# Fitting a minibinder to a Hippea glutaredoxin

A phenylalanine on a helix of the Hippea glutaredoxin lay at the centre of this binding site, with side chains from both main helices of a 73-residue minibinder gathered around it. Every structure and every effect on binding described here came from computation, not from experiment.

Target: MKSIKELPETKGKYVLMFVSNHCPYCRQMEKLMKQIEKDYLDKGIEFYVLNISSNPEIATKYNIMSTPLTYFMNGKEVVGKEMGAVSKRAVELELEELLKAGEFIKKIKKLFGFGKG

Starting binder: QRKLSPAEMARAEQRFVERVAGLSPEQRVRYRRRFRRMLLRDNGLPVDEDVDEDEDYPFDDDFKEIRAEVLAQ

Co-folded model of the target and the binder:
Amino acid sequence: MKSIKELPETKGKYVLMFVSNHCPYCRQMEKLMKQIEKDYLDKGIEFYVLNISSNPEIATKYNIMSTPLTYFMNGKEVVGKEMGAVSKRAVELELEELLKAGEFIKKIKKLFGFGKG
Amino acid sequence: QRKLSPAEMARAEQRFVERVAGLSPEQRVRYRRRFRRMLLRDNGLPVDEDVDEDEDYPFDDDFKEIRAEVLAQ
Repeated sequence: MKSIKELPETKGKYVLMFVSNHCPYCRQMEKLMKQIEKDYLDKGIEFYVLNISSNPEIATKYNIMSTPLTYFMNGKEVVGKEMGAVSKRAVELELEELLKAGEFIKKIKKLFGFGKG
Repeated sequence: QRKLSPAEMARAEQRFVERVAGLSPEQRVRYRRRFRRMLLRDNGLPVDEDVDEDEDYPFDDDFKEIRAEVLAQ
């Protein structure tokens, strides 16, 4: 996982986990996410962690009330959100939805004729 | 009532993701997929065949509220 201090500005797919100091479930979730990341290396998903104890302005701006908090993102689209410690299965379900992200937008654009080629 | 634009449909789906964030991951996946079908039906667009299971969740109420929210913006 890559540690960051600012939210990503990518158009790509990524996981962003917010953590804090003295967070009992954060270490558990970081270990789980590092393990899962290995299974998704070639799927085009970036894995980030941001410590809100080191970046308190981020916690305020995004109203982060507790950690760990994990977002599954496609650019600016929130595909999924997990609060607290969750199972490997829960994370894998969210990652499979993330891999499909953008398909709904493409479908509605095609049906409205915006996707002309 | 007027039909939602593609941008409004995308925003409505995002609002629904936020509403179900506290449910189990399996429920969120199933419910998200169902909500997408509701958006397509509301717009008169083709819906891929998938079975809506009996769920103890107020889909119609949430849809009406979210539709009103995105139209007000």

That phenylalanine was F104. With I105, I108, L111 and F112 it formed a hydrophobic face, bordered by charged helical residues such as E97 and a strand running from E77 to E82. Residues numbered 77 or above belong to the target, and all lower numbers to the binder. Each mutant was built on, and compared with, the best design so far, called the template.

## The two binder helices

R28S replaced a helix 2 arginine that formed salt bridges with E82 and E94. Basically, the edit left predicted binding where it was, and the template stayed. Serine hardly reached either glutamate, while P25 gained contact with E82. The salt bridges may have been worth little, as is common for charge pairs competing with water.

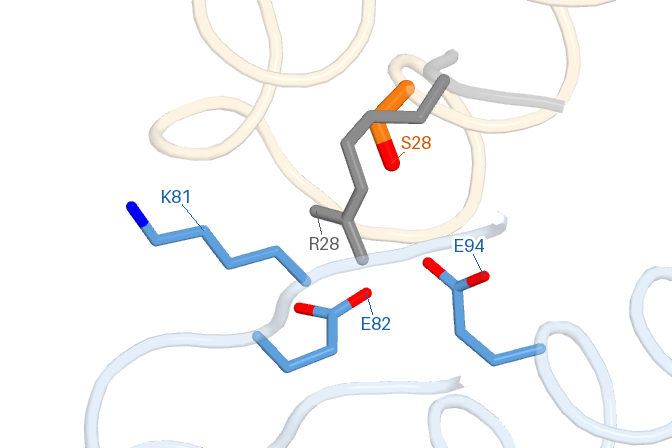
R28S near target K81, E82 and E94, with the old side chain in gray, the new one in orange and target residues in blue. These views use one predicted model apiece and draw its polar contacts as dashes; some don't hold up in repeat predictions, and the text doesn't count them.

P6E changed a helix 1 proline that rested on I108 and F112. Predicted binding strength seemed level with the template, so the edit was not kept. Glutamate preserved both contacts and also touched K109, suggesting that its carbon stem could stand in for the ring.

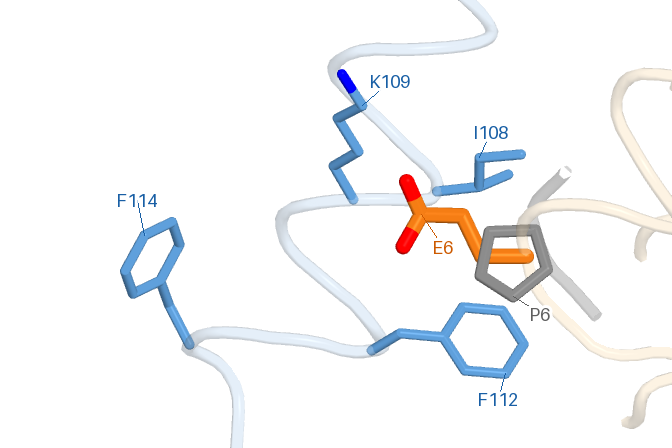
P6E beside target I108, K109, F112 and F114.

The next mutant combined R33K and L40I in helix 2. R33 had paired with E97 while lying near the positive K100, and L40 had touched F104. In the computational screen, the pair was predicted to leave binding about unchanged and was set aside. K33 made no lasting target contact, whereas I40 held F104 and reached K107. Losing an attraction and a repulsion together may have cost little.

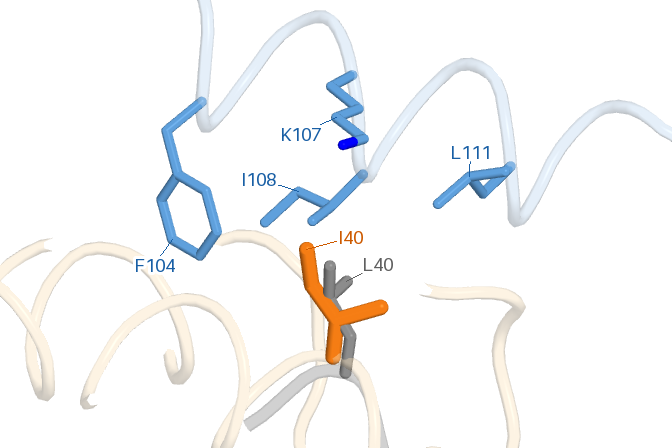
L40I with target F104, K107, I108 and L111.

E26K and R36V altered two charged residues of helix 2. E26 had paired with R89 and touched L93, while R36 had paired with E97 and leaned on F104. The edits pushed predicted binding sharply downward and were discarded. No reliable binding arrangement emerged. Lysine could have repelled R89, and valine is short and poorly suited to helices, but the two effects could not be separated.

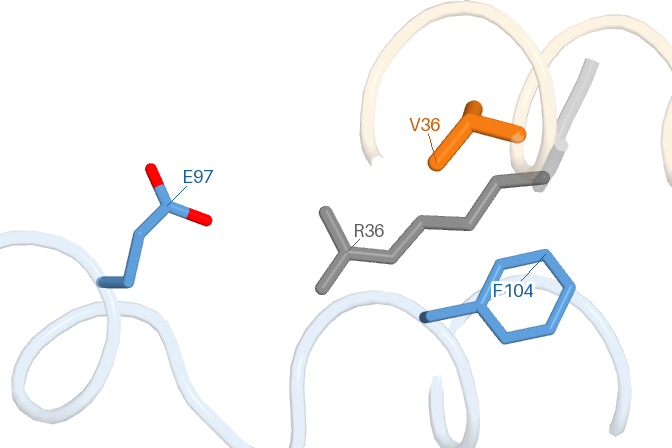
R36V laid onto the earlier design's pose, with target E97 and F104.

P6N and V29A replaced the proline on I108 and F112 and a helix 2 valine against E97. Modelled binding seemed weaker than for the template, which stayed. The binder's placement was uncertain. Either edit might have reduced nonpolar contact, although the tolerance of P6E showed that proline itself was dispensable.

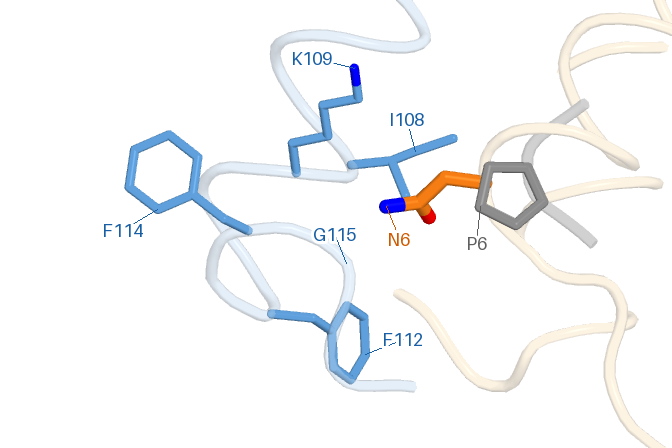
P6N near target I108, K109, F112, F114 and G115.

P25E changed the helix 2 proline that touched A90, and D48E lengthened a loop aspartate paired with K107. The screen predicted weaker binding, and neither edit was kept. Without a dependable model of the complex, one could only suspect the extra negative charge near E82 and E94, or a disturbed pairing with K107.

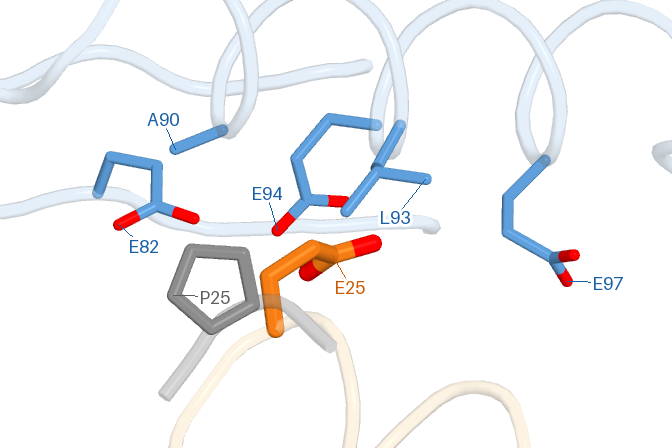
P25E among target E82, A90, L93, E94 and E97.

## The loops near F112

E13L replaced a helix 1 glutamate that touched F104 and lay near the like-charged E77. With it came L45I, at a loop leucine covering L111 and F112. Together they pushed predicted binding downward and were dropped. L13 scarcely met E77 or F104, and I45 retained only L111. Q14 lost E77 and P46 lost L111, although R33 now lay against E97. The lost packing probably outweighed any relief of charge repulsion.

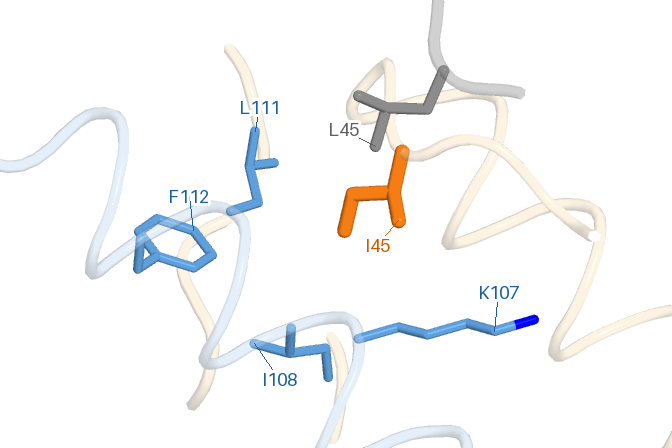
L45I beside target K107, I108, L111 and F112.

L4I and L45Y changed two loop leucines, the first only grazing F112 and the second lying on L111 and F112. Predicted binding strength fell below the template's, and the mutant was set aside. Its position on the target was unresolved. Tyrosine may have been too bulky, but the edit at position 4 could equally have been responsible.

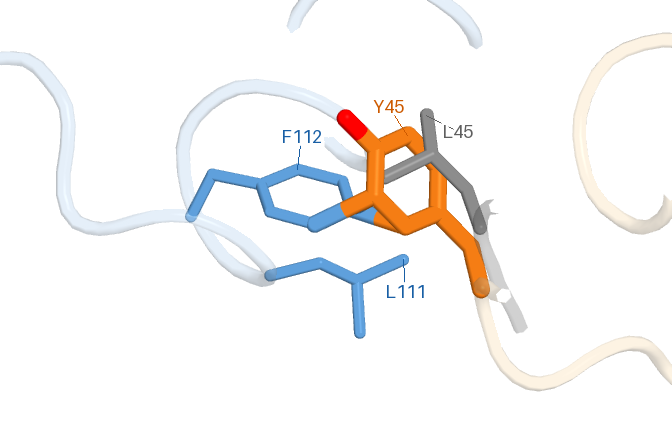
L45Y with target L111 and F112.

L4H changed only the leucine that grazed F112. It was predicted to weaken binding and was not kept. The model gave no trustworthy arrangement, and so slight an original contact did not explain the loss. L4 may instead have supported the binder's own fold.

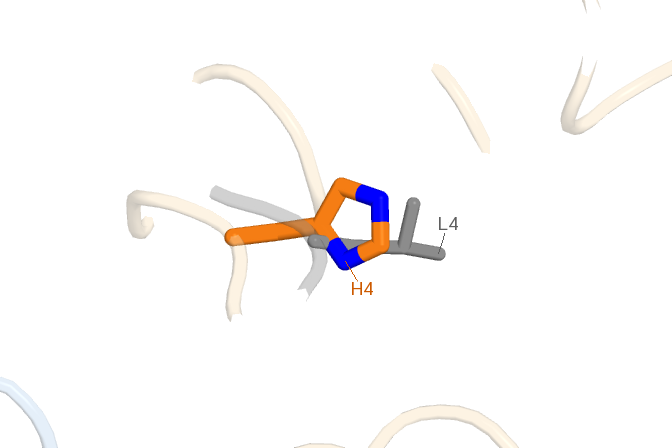
L4H laid onto the earlier design's pose, with no target residue close enough to be drawn.

## The middle of the site and its flanks

E13Q neutralised the glutamate beside E77 and F104, while R32Y replaced a helix 2 arginine hydrogen-bonded to the backbone of V79. The pair drove predicted binding far downward and was discarded. No convincing complex was obtained. A rigid ring might have failed to reproduce arginine's reach to the strand, although neither edit was tested alone.

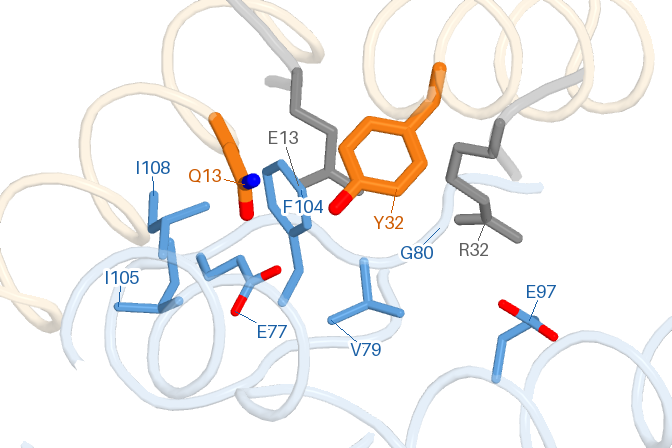
R32Y and E13Q laid onto the earlier design's pose, with target E77, V79, G80, E97, F104, I105 and I108.

R36Q replaced the arginine that paired with E97 and leaned on F104. Predicted binding strength seemed higher than for the template, and this mutant became the new template. Glutamine kept the F104 contact, and R32 took up a salt bridge with E97. Removing a charge from the cluster of R32, R33 and R36 plausibly eased repulsion, while glutamine, unlike the earlier valine, remained long and comfortable in a helix.

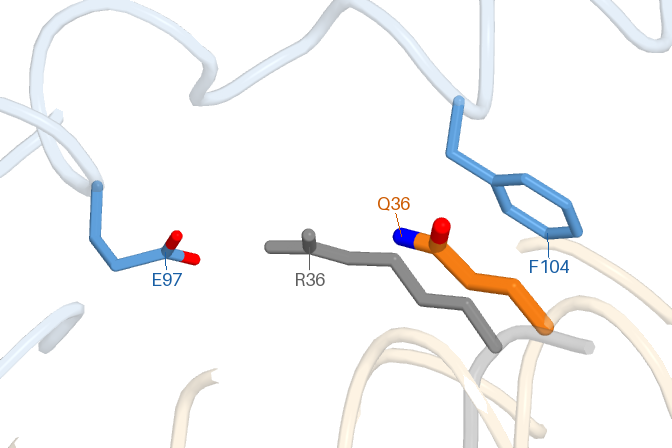
R36Q beside target E97 and F104.

L4N and L45M again changed the leucine grazing F112 and the leucine covering L111 and F112. The screen predicted much weaker binding, so both leucines stayed. The binder could not be placed with confidence. Since L4H alone had lowered predicted binding, the loss could not be pinned on methionine.

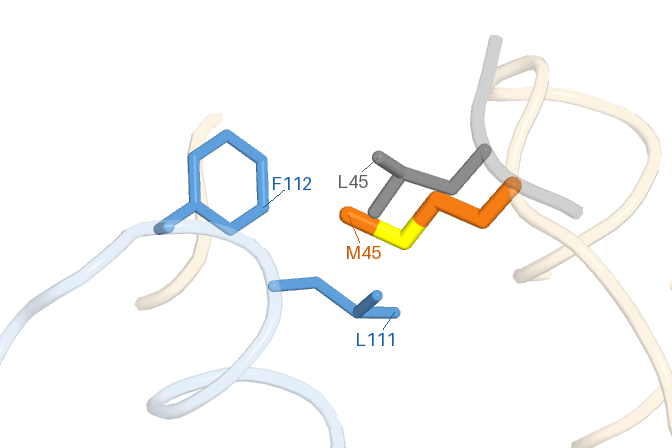
L45M near target L111 and F112.

E26Y put an aromatic ring in place of the glutamate that paired with R89 and touched L93. Basically, it moved predicted binding neither way and was not adopted. Tyrosine hydrogen-bonded to R89 and still lay against L93, so a negative charge appeared unnecessary here.

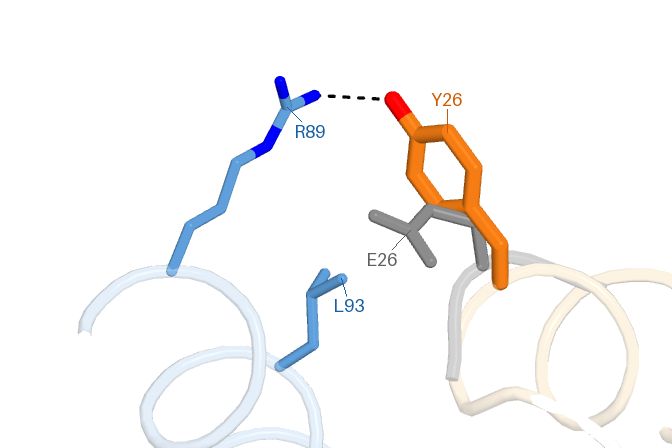
E26Y with target R89 and L93.

## The strand and the start of helix 2

Q14H changed a helix 1 glutamine that touched E77, and A21W enlarged a loop alanine that only brushed K81. Modelled binding seemed stronger than for the template, and both edits were carried forward. H14 had no persistent target contact, but W21 spread across V78, V79, G80 and K81. Glycine's lack of a side chain can leave room for a flat ring on a strand. The new packing was a plausible source of the gain, though A21W was never isolated.

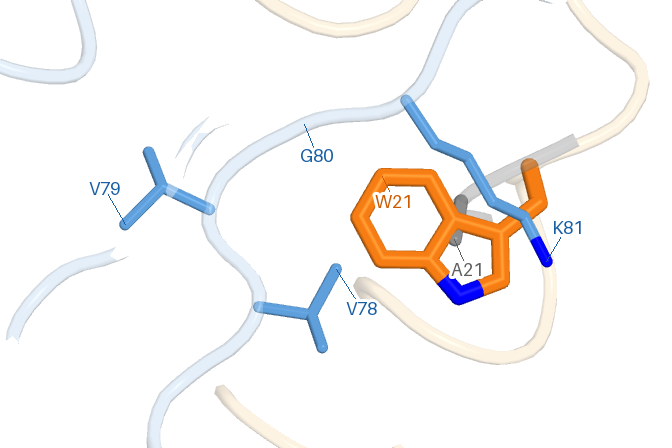
A21W against target V78, V79, G80 and K81.

E26G removed the side chain that had met R89 and L93 in the starting design. It was predicted to weaken binding greatly and was dropped. Glycine made only marginal contact with L93. Given the tolerance of tyrosine, the likely causes were lost packing and glycine's tendency to loosen helices.

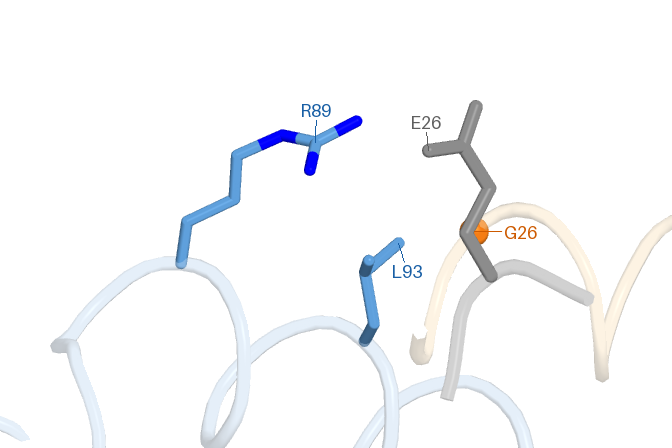
E26G near target R89 and L93.

## The hydrophobic face around F104

M9I and A10W changed neighbours in helix 1, where M9 had touched I108 and F112 and A10 had touched I105. The pair pushed predicted binding upward and entered the template. I9 added F104 to methionine's partners, and W10 lay on I105. H14 now touched and hydrogen-bonded to E77, while R32 lost its salt bridge with E97. Fuller coverage of the hydrophobic face probably helped, but the credit could not be divided between the edits.

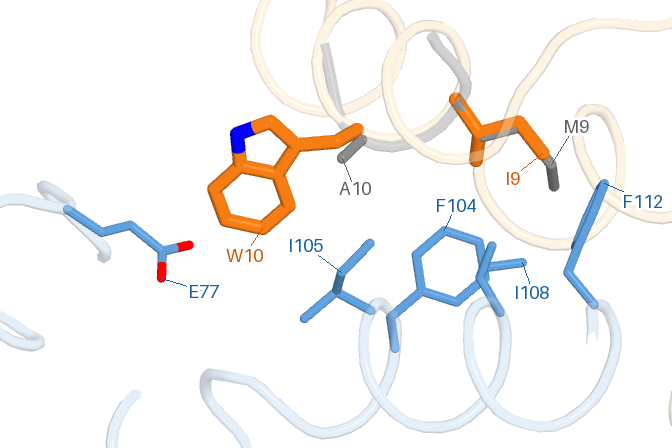
M9I and A10W with target E77, F104, I105, I108 and F112.

I9V shortened the isoleucine on F104, I108 and F112, and L39N made a polar residue of a helix 2 leucine on F104. Predicted binding strength seemed far below the template's, and the mutant was discarded. No reliable complex was modelled. Both edits plausibly stripped nonpolar cover from F104.

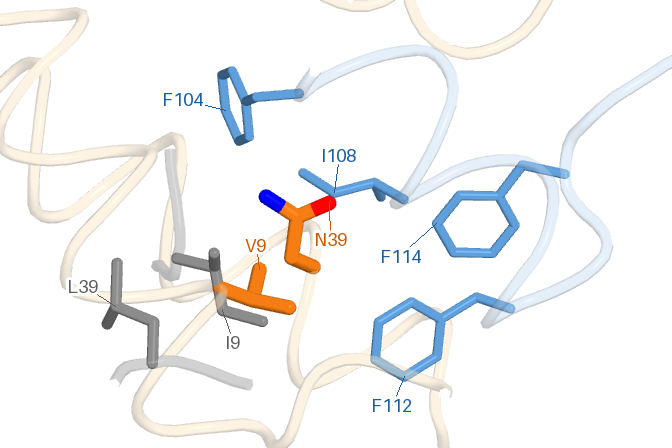
I9V and L39N near target F104, I108, F112 and F114.

## What the target wants from a binder

The best design carried M9I, A10W, Q14H, A21W and R36Q. It was predicted to bind far better than the starting design, with a confidently modelled interface.

Final binder: QRKLSPAEIWRAEHRFVERVWGLSPEQRVRYRRRFQRMLLRDNGLPVDEDVDEDEDYPFDDDFKEIRAEVLAQ

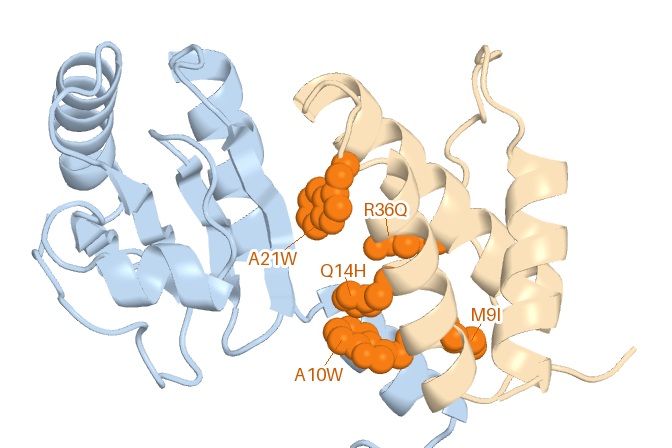
The final complex, with the target in pale blue, the binder in pale orange and side chains that differ from the start as orange spheres.

The predictions favored thorough coverage of the target's hydrophobic face. Binder I9, L39 and L40 supplied aliphatic packing around F104, W10 covered I105, and L45 and P46 met L111, with L45 also reaching F112. Along the strand, the favored design laid a broad aromatic ring at position 21 over V78 to K81, while H14 and R32 engaged E77 through a hydrogen bond and a salt bridge. Most of this evidence came from paired edits or unchanged contacts.

Single edits indicated that side-chain shape often mattered more than salt bridges. The predictions favored neutral glutamine over arginine at position 36 and a side chain long enough to reach L93 at position 26, and they tolerated serine at 28 and glutamate at 6. They argued against glycine at 26, against replacing L4, and against shrinking position 9 while making 39 polar. More tentatively, because these were changed only alongside other residues, they favored retaining E13, P25, V29, R32, L45 and D48.